# A nanobody on the valyl-tRNA synthetase modifier of Muldoonvirus: one mutation at a time

## The target and its site

What is the target? It is the valyl-tRNA synthetase modifier from Muldoonvirus, a bacteriophage protein; the sequence here may be one domain of it.

Target sequence: MVKIVLGTILGLSLAMPATAKIYDPVMEENLKIARMFCVENSDCVNLLALELDDAYRKGKRLQGSDRPWNLNVNRQTKELTTLCDTAPNKQVCNVYRMKLLERFIEGLDGL

What binds it? The binder is a nanobody of 113 residues, numbered sequentially along the chain rather than by an antibody scheme.

Starting binder sequence: QVQLQESGGGLVQPGGSLRLSCAASGTYNGVYVYGWYRQAPGKERELVASITLNGTGYYAESVEGRFTISRDNVKNTLYLQMNSLKPEDTAMYYCRDLFFDSWGQGTQVTVSS

How are the answers obtained? Both the structures and the binding changes are computed by a model that judges predicted interfaces; nothing here is measured.

What does the site look like? It is mostly helical. Greasy target residues (F37, L47, L48, L50, L80, L83, V92, Y96) lie among acidic ones (D43, E51, D54, E79), with loops around N41 and from T86 to N89. In the starting model, the binder's Y37 and R96 meet target D43, its Y58 hydrogen-bonds with target D54, and its CDR2 residues T52 and L53 reach target L47, E51 and L83.

Each candidate below is compared with the template, the best design so far.

## CDR3 and the first turn of CDR1

Should D101→G go into the affinity-maturation round? D101 sits in CDR3, where it only grazes target N41.

Result: Yes; it is predicted to boost binding, and G101 joins the template. The new residue still only grazes N41, so the contacts explain little. One possibility is that shedding a negative charge helps beside a target surface rich in acids.

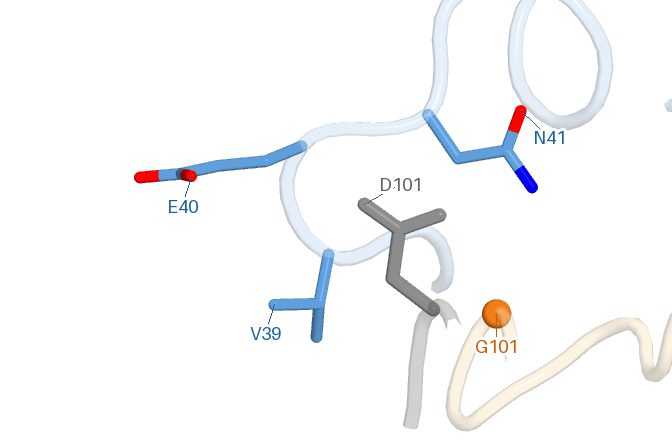
Close-up of D101→G with target residues V39, E40 and N41; the old side chain is gray, the new one orange and the target's residues blue. Dashes in these pictures mark polar contacts in a single prediction; the text follows the consensus of the predictions, so the two can differ.

What's the likely effect of N29→F? N29 is in CDR1, lightly touching target P88 and N89.

Result: Likely a loss in predicted binding, so the template keeps N29. The model does not place F29 reliably, which leaves no contacts to reason from. A large greasy ring may simply suit this spot less well than a small polar side chain.

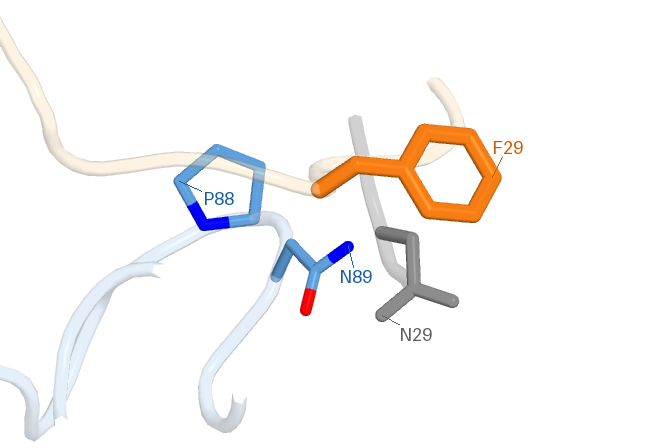
Close-up of N29→F, laid onto the earlier design's pose, with target residues P88 and N89.

If the binder carried F99→V, would its binding to the target get stronger? F99 belongs to CDR3 and has light contact with target F37, V39 and V92.

Result: Yes, it is predicted to get stronger, and V99 enters the template. V99 now forms a backbone-to-backbone hydrogen bond with target V39, and the neighbouring F100 packs against V39 as well. The smaller side chain may let this stretch of CDR3 settle against the target.

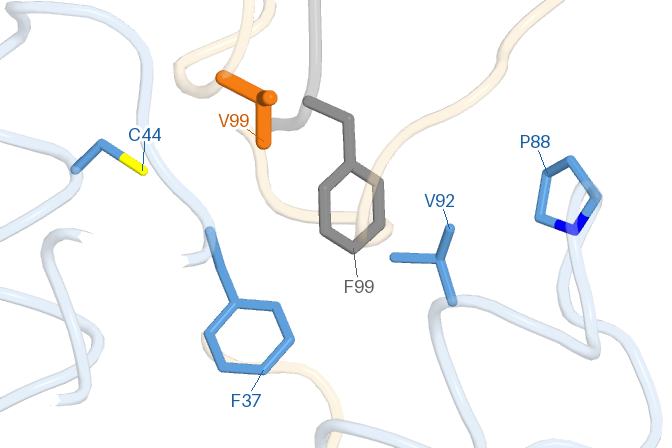
Close-up of F99→V with target residues F37, C44, P88 and V92.

Does L98→M compromise binding relative to the template? L98, also in CDR3, makes a backbone hydrogen bond to target N41 and rests its side chain on target C44.

Result: Yes, the model expects it to compromise binding, and L98 stays. M98 keeps the backbone hydrogen bond and touches both D43 and C44, while the binder's L53 gains target C93. However, the binder's N54 loses its backbone hydrogen bond to target E51. That loss may contribute, though the contacts at position 98 itself do not account for the result.

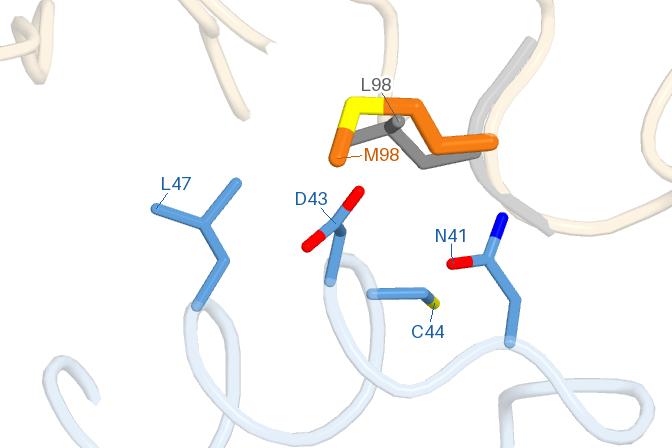
Close-up of L98→M with target residues N41, D43, C44 and L47.

## CDR2 by the acidic helices, and its partner D29

Kindly let me know what you would expect N54→R to do to the strength of binding, if anything. N54 is in CDR2, and its backbone hydrogen-bonds to target E51.

Result: Probably strengthen it, and by a wide margin in the prediction; R54 is carried forward. The arginine packs against target E51 and L83, and the binder's T56 now packs on E51 and hydrogen-bonds with it. Some greasy contacts made by V33, S50 and L53 shift or disappear. A positive charge suits this acidic neighbourhood, which may outweigh the nearby like charge of target K58.

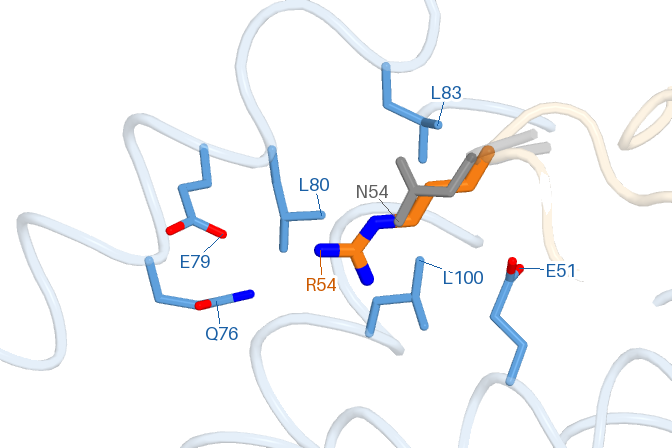
Close-up of N54→R with target residues E51, Q76, E79, L80, L83 and L100.

Should N29→D + T56→R go into the affinity-maturation round? In the current template, CDR1's N29 packs on target N89 and V92 and hydrogen-bonds with Q91 and the backbone of V92. CDR2's T56 packs on target E51 and hydrogen-bonds with it.

Result: Yes; the pair is predicted to boost binding, and both mutations join the template. D29 packs on target N89, Q91 and V92, and its side chain hydrogen-bonds to the backbone of Q91 and V92. R56 forms a salt bridge with target D54 and packs on L50, E51 and D54. Pairing opposite charges at D54 is a plausible source of gain, but the mutations arrive together, so neither can claim the credit.

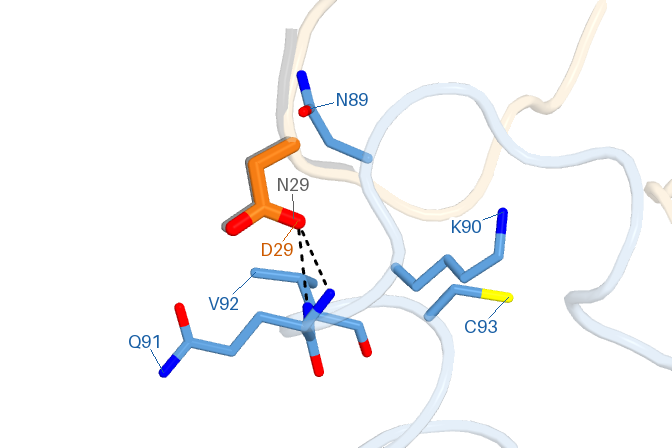
Close-up of N29→D, from the candidate that also carries T56→R, with target residues N89, K90, Q91, V92 and C93.

What's the likely effect of D29→F? D29 now holds target Q91 and V92 through side-chain hydrogen bonds to their backbones, and packs on N89, Q91 and V92.

Result: Likely a loss in binding, and a large one by prediction; D29 remains. F29 keeps only a backbone hydrogen bond to target N89. The binder's L53 and R54 also lose their packing on target L83, despite a few new contacts from Y28, V31 and S50. The likely reason is that a phenylalanine side chain cannot replace the hydrogen bonds of an aspartate.

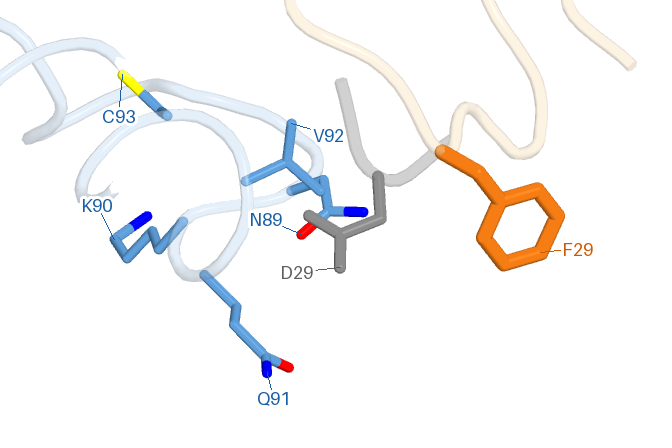
Close-up of D29→F with target residues N89, K90, Q91, V92 and C93.

If the binder carried T52→N, would its binding to the target get stronger? T52, in CDR2, packs on target L47 and E51 and hydrogen-bonds with E51.

Result: No, it is predicted to weaken instead, and T52 stays. N52 makes the same listed contacts, so the cause is not visible at the mutation itself. Elsewhere, D29 loses its packing on target N89 and its hydrogen bond to the backbone of Q91, which may be part of the cost.

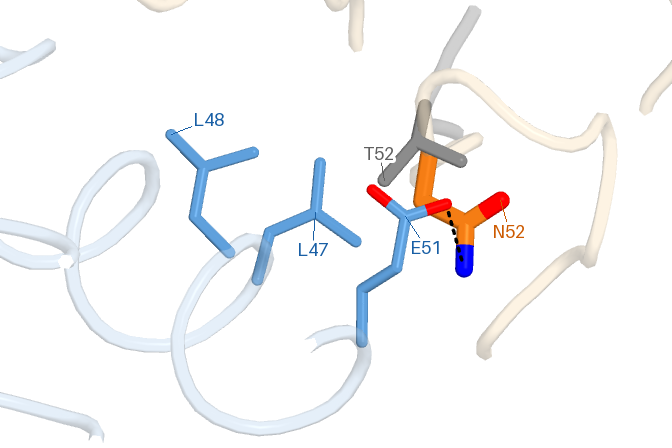
Close-up of T52→N with target residues L47, L48 and E51.

Does R54→L compromise binding relative to the template? R54 now forms a salt bridge with target E79 and packs on L80 and L83.

Result: Yes, the prediction is that it compromises binding, and R54 is kept. L54 still packs on target L80 and L83 and adds E51, but an uncharged side chain cannot form the salt bridge with E79. That missing charge pair is the likely reason, although D29 also loses contacts with target Q91.

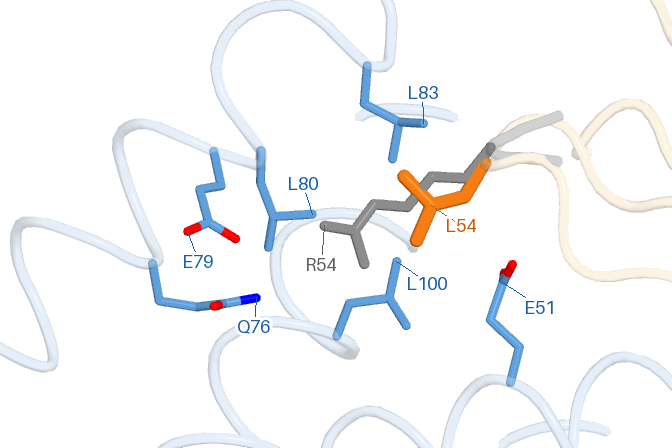
Close-up of R54→L with target residues E51, Q76, E79, L80, L83 and L100.

## CDR1 along the P88–V92 stretch, and L53 nearby

Kindly let me know what you would expect T27→F + D29→S to do to the strength of binding, if anything. Both residues are in CDR1: T27 packs on target P88, while D29 holds N89, Q91 and V92.

Result: Probably weaken it, according to the model, so the template is unchanged. F27 finds no steady contact on the target, and S29 is left with a backbone hydrogen bond to N89. The shorter, uncharged serine may be unable to replace aspartate's grip, but the separate effects of the two mutations cannot be told apart.

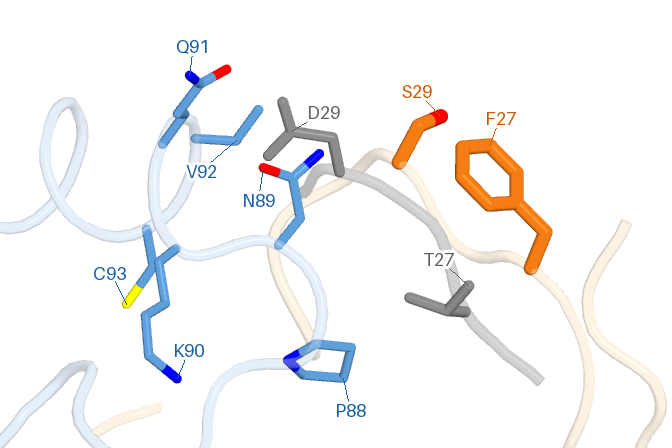
Close-up of T27→F + D29→S with target residues P88, N89, K90, Q91, V92 and C93.

Should Y28→T go into the affinity-maturation round? Y28 sits between those two CDR1 residues and only brushes target N89.

Result: No; it is predicted to undermine binding severely, and Y28 stays. T28 brushes P88 and N89, so little changes at the mutation itself. Its neighbours change more: T27 leaves target P88, and D29 gives up its packing on N89 and its hydrogen bond to the backbone of Q91. Losing a large aromatic side chain may unsettle CDR1.

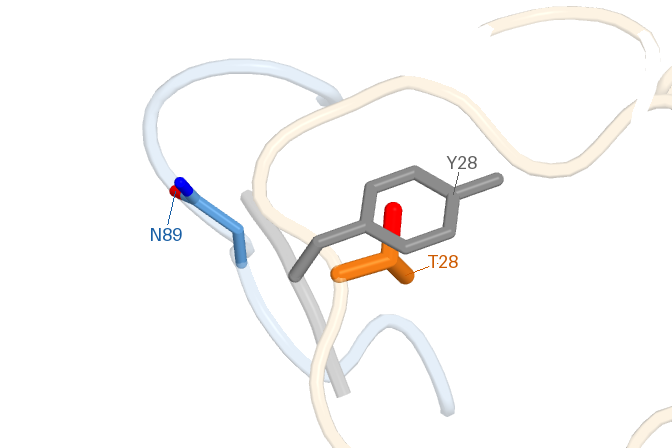
Close-up of Y28→T with target residue N89.

What's the likely effect of Y28→H? The starting point is the same tyrosine, with its slight contact to target N89.

Result: Likely a loss in predicted binding, though not a drastic one; Y28 remains. H28 touches N89 just as lightly, while D29 again loses its packing on target N89 and Q91 and its hydrogen bond to the backbone of Q91. Histidine is aromatic but smaller than tyrosine, and may be only a partial substitute.

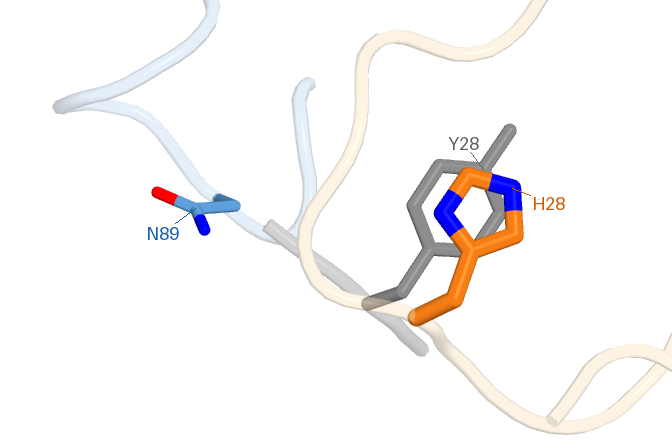
Close-up of Y28→H with target residue N89.

If the binder carried L53→Y, would its binding to the target get stronger? L53 is a CDR2 residue that packs on target L83.

Result: No, binding is predicted to stay about the same, and the template keeps L53. Y53 packs on target L83 and A87 and hydrogen-bonds with T86 and with the backbone of T86 and A87. The binder's N73 loses its packing on T86, which may offset some of this, but the contacts do not fully explain the lack of a gain.

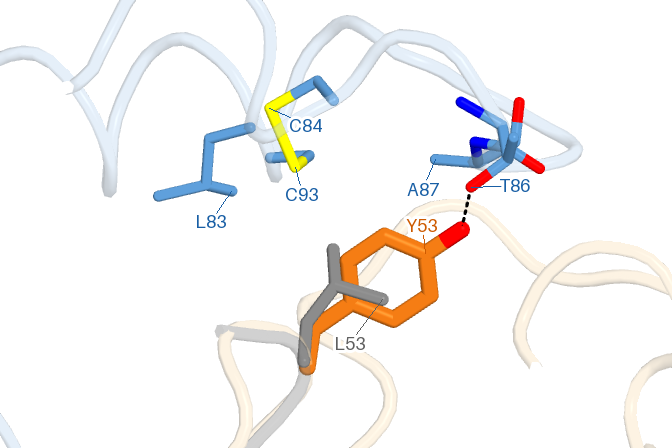
Close-up of L53→Y with target residues L83, C84, T86, A87 and C93.

Does G26→T compromise binding relative to the template? G26 lies at the start of CDR1 and has no steady contact with the target.

Result: Yes, it compromises predicted binding badly, and G26 is retained. T26 merely brushes target P88, while D29 loses its packing on N89 and Q91 and its hydrogen bond to the backbone of Q91. Glycine has no side chain, so adding one here may disturb the loop that presents D29.

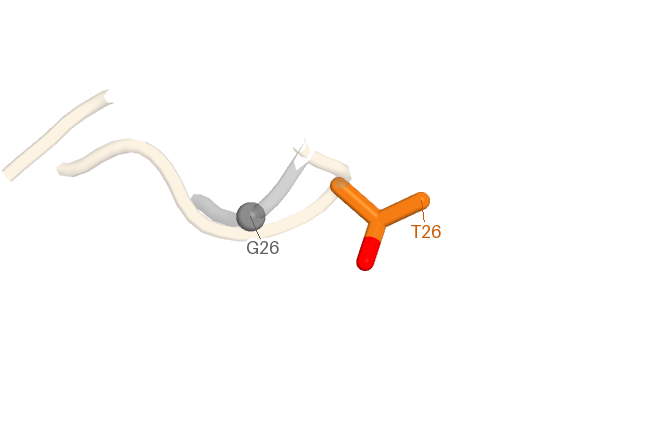
Close-up of G26→T, with no target residue close enough to be drawn.

Kindly let me know what you would expect L53→Q to do to the strength of binding, if anything. L53 still packs on target L83.

Result: Probably weaken it, with a large predicted loss; L53 stays. Q53 hydrogen-bonds to the backbone of target L83 and packs on L83, A87 and C93, yet T27 loses P88 and D29 loses its contacts with Q91. Placing a polar side chain against a largely greasy patch may cost more than the new hydrogen bond returns.

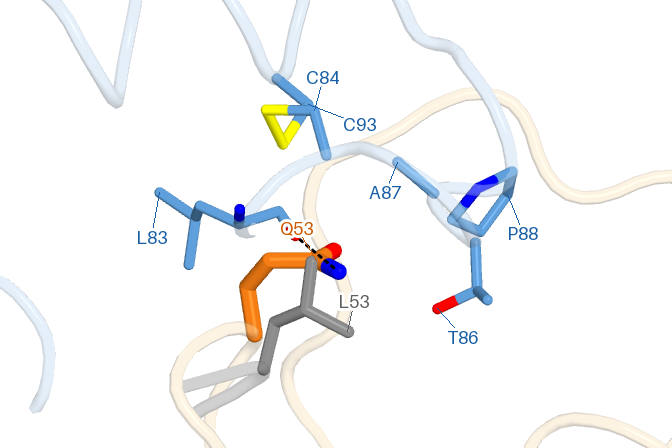
Close-up of L53→Q with target residues L83, C84, T86, A87, P88 and C93.

Should Y28→P go into the affinity-maturation round? Y28 still makes only its slight contact with target N89.

Result: No; it is predicted to undermine binding severely, and the template stands. P28 has no steady contact with the target. Farther away, R56 loses its packing on target L50 and E51, and L98 loses D43. Proline lacks the aromatic ring and restricts the backbone, either of which may disturb CDR1.

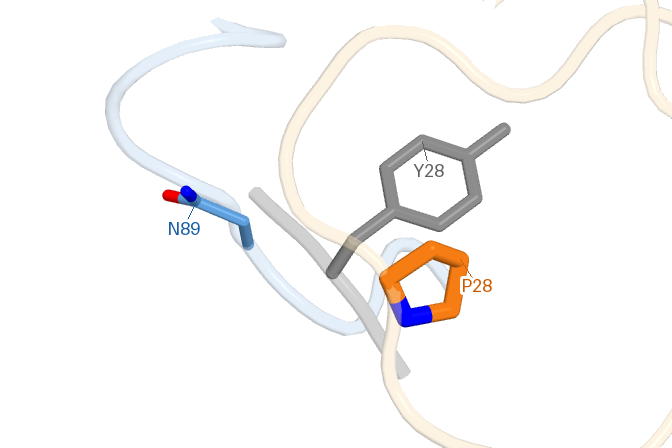
Close-up of Y28→P with target residue N89.

## The finished binder

Which design ends up best? It is the one carrying D101→G, F99→V, N54→R and N29→D + T56→R, predicted to bind far better than the starting binder.

Final binder sequence: QVQLQESGGGLVQPGGSLRLSCAASGTYDGVYVYGWYRQAPGKERELVASITLRGRGYYAESVEGRFTISRDNVKNTLYLQMNSLKPEDTAMYYCRDLVFGSWGQGTQVTVSS

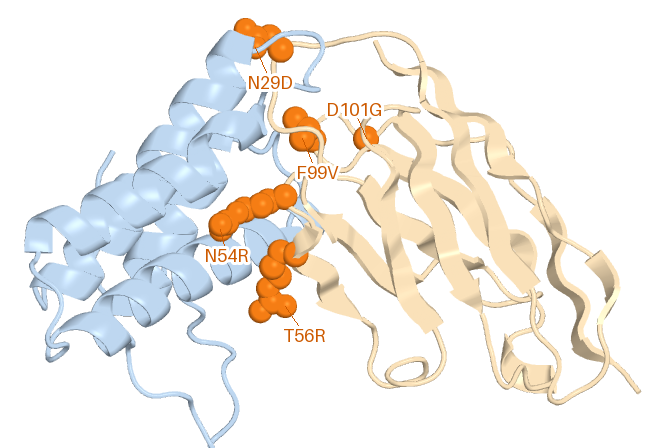
The whole final complex, with the target pale blue, the binder pale orange and the side chains that differ from the start shown as orange spheres.

## What this target wants from a binder

Which positions carry the interface? In the final model, CDR2 meets the acidic helices, CDR1 follows the target from P88 to V92, and CDR3 lies along V39 to C44.

What does each need? At 54, the predictions favor a positive charge: arginine gains greatly over asparagine, and leucine gives part of that up. Arginine at 56 pairs sensibly with target D54, but it is tested only alongside D29. At 29, they favor a small polar or acidic side chain that can hydrogen-bond to the target's backbone. Phenylalanine fares poorly there twice, while serine is tried only together with a change at 27.

At 53, leucine and tyrosine are predicted to be equivalent and glutamine much worse. Threonine at 52 and leucine at 98 are each favored over the single alternative tried. In CDR3, valine at 99 and glycine at 101 are preferred to the original residues.

What should be avoided? The predictions disfavor disturbing G26 or Y28, even though neither touches the target much. All three replacements for Y28 lose, histidine less than threonine or proline. A residue with few contacts may still matter by supporting its neighbours, and a new contact does not guarantee a predicted gain.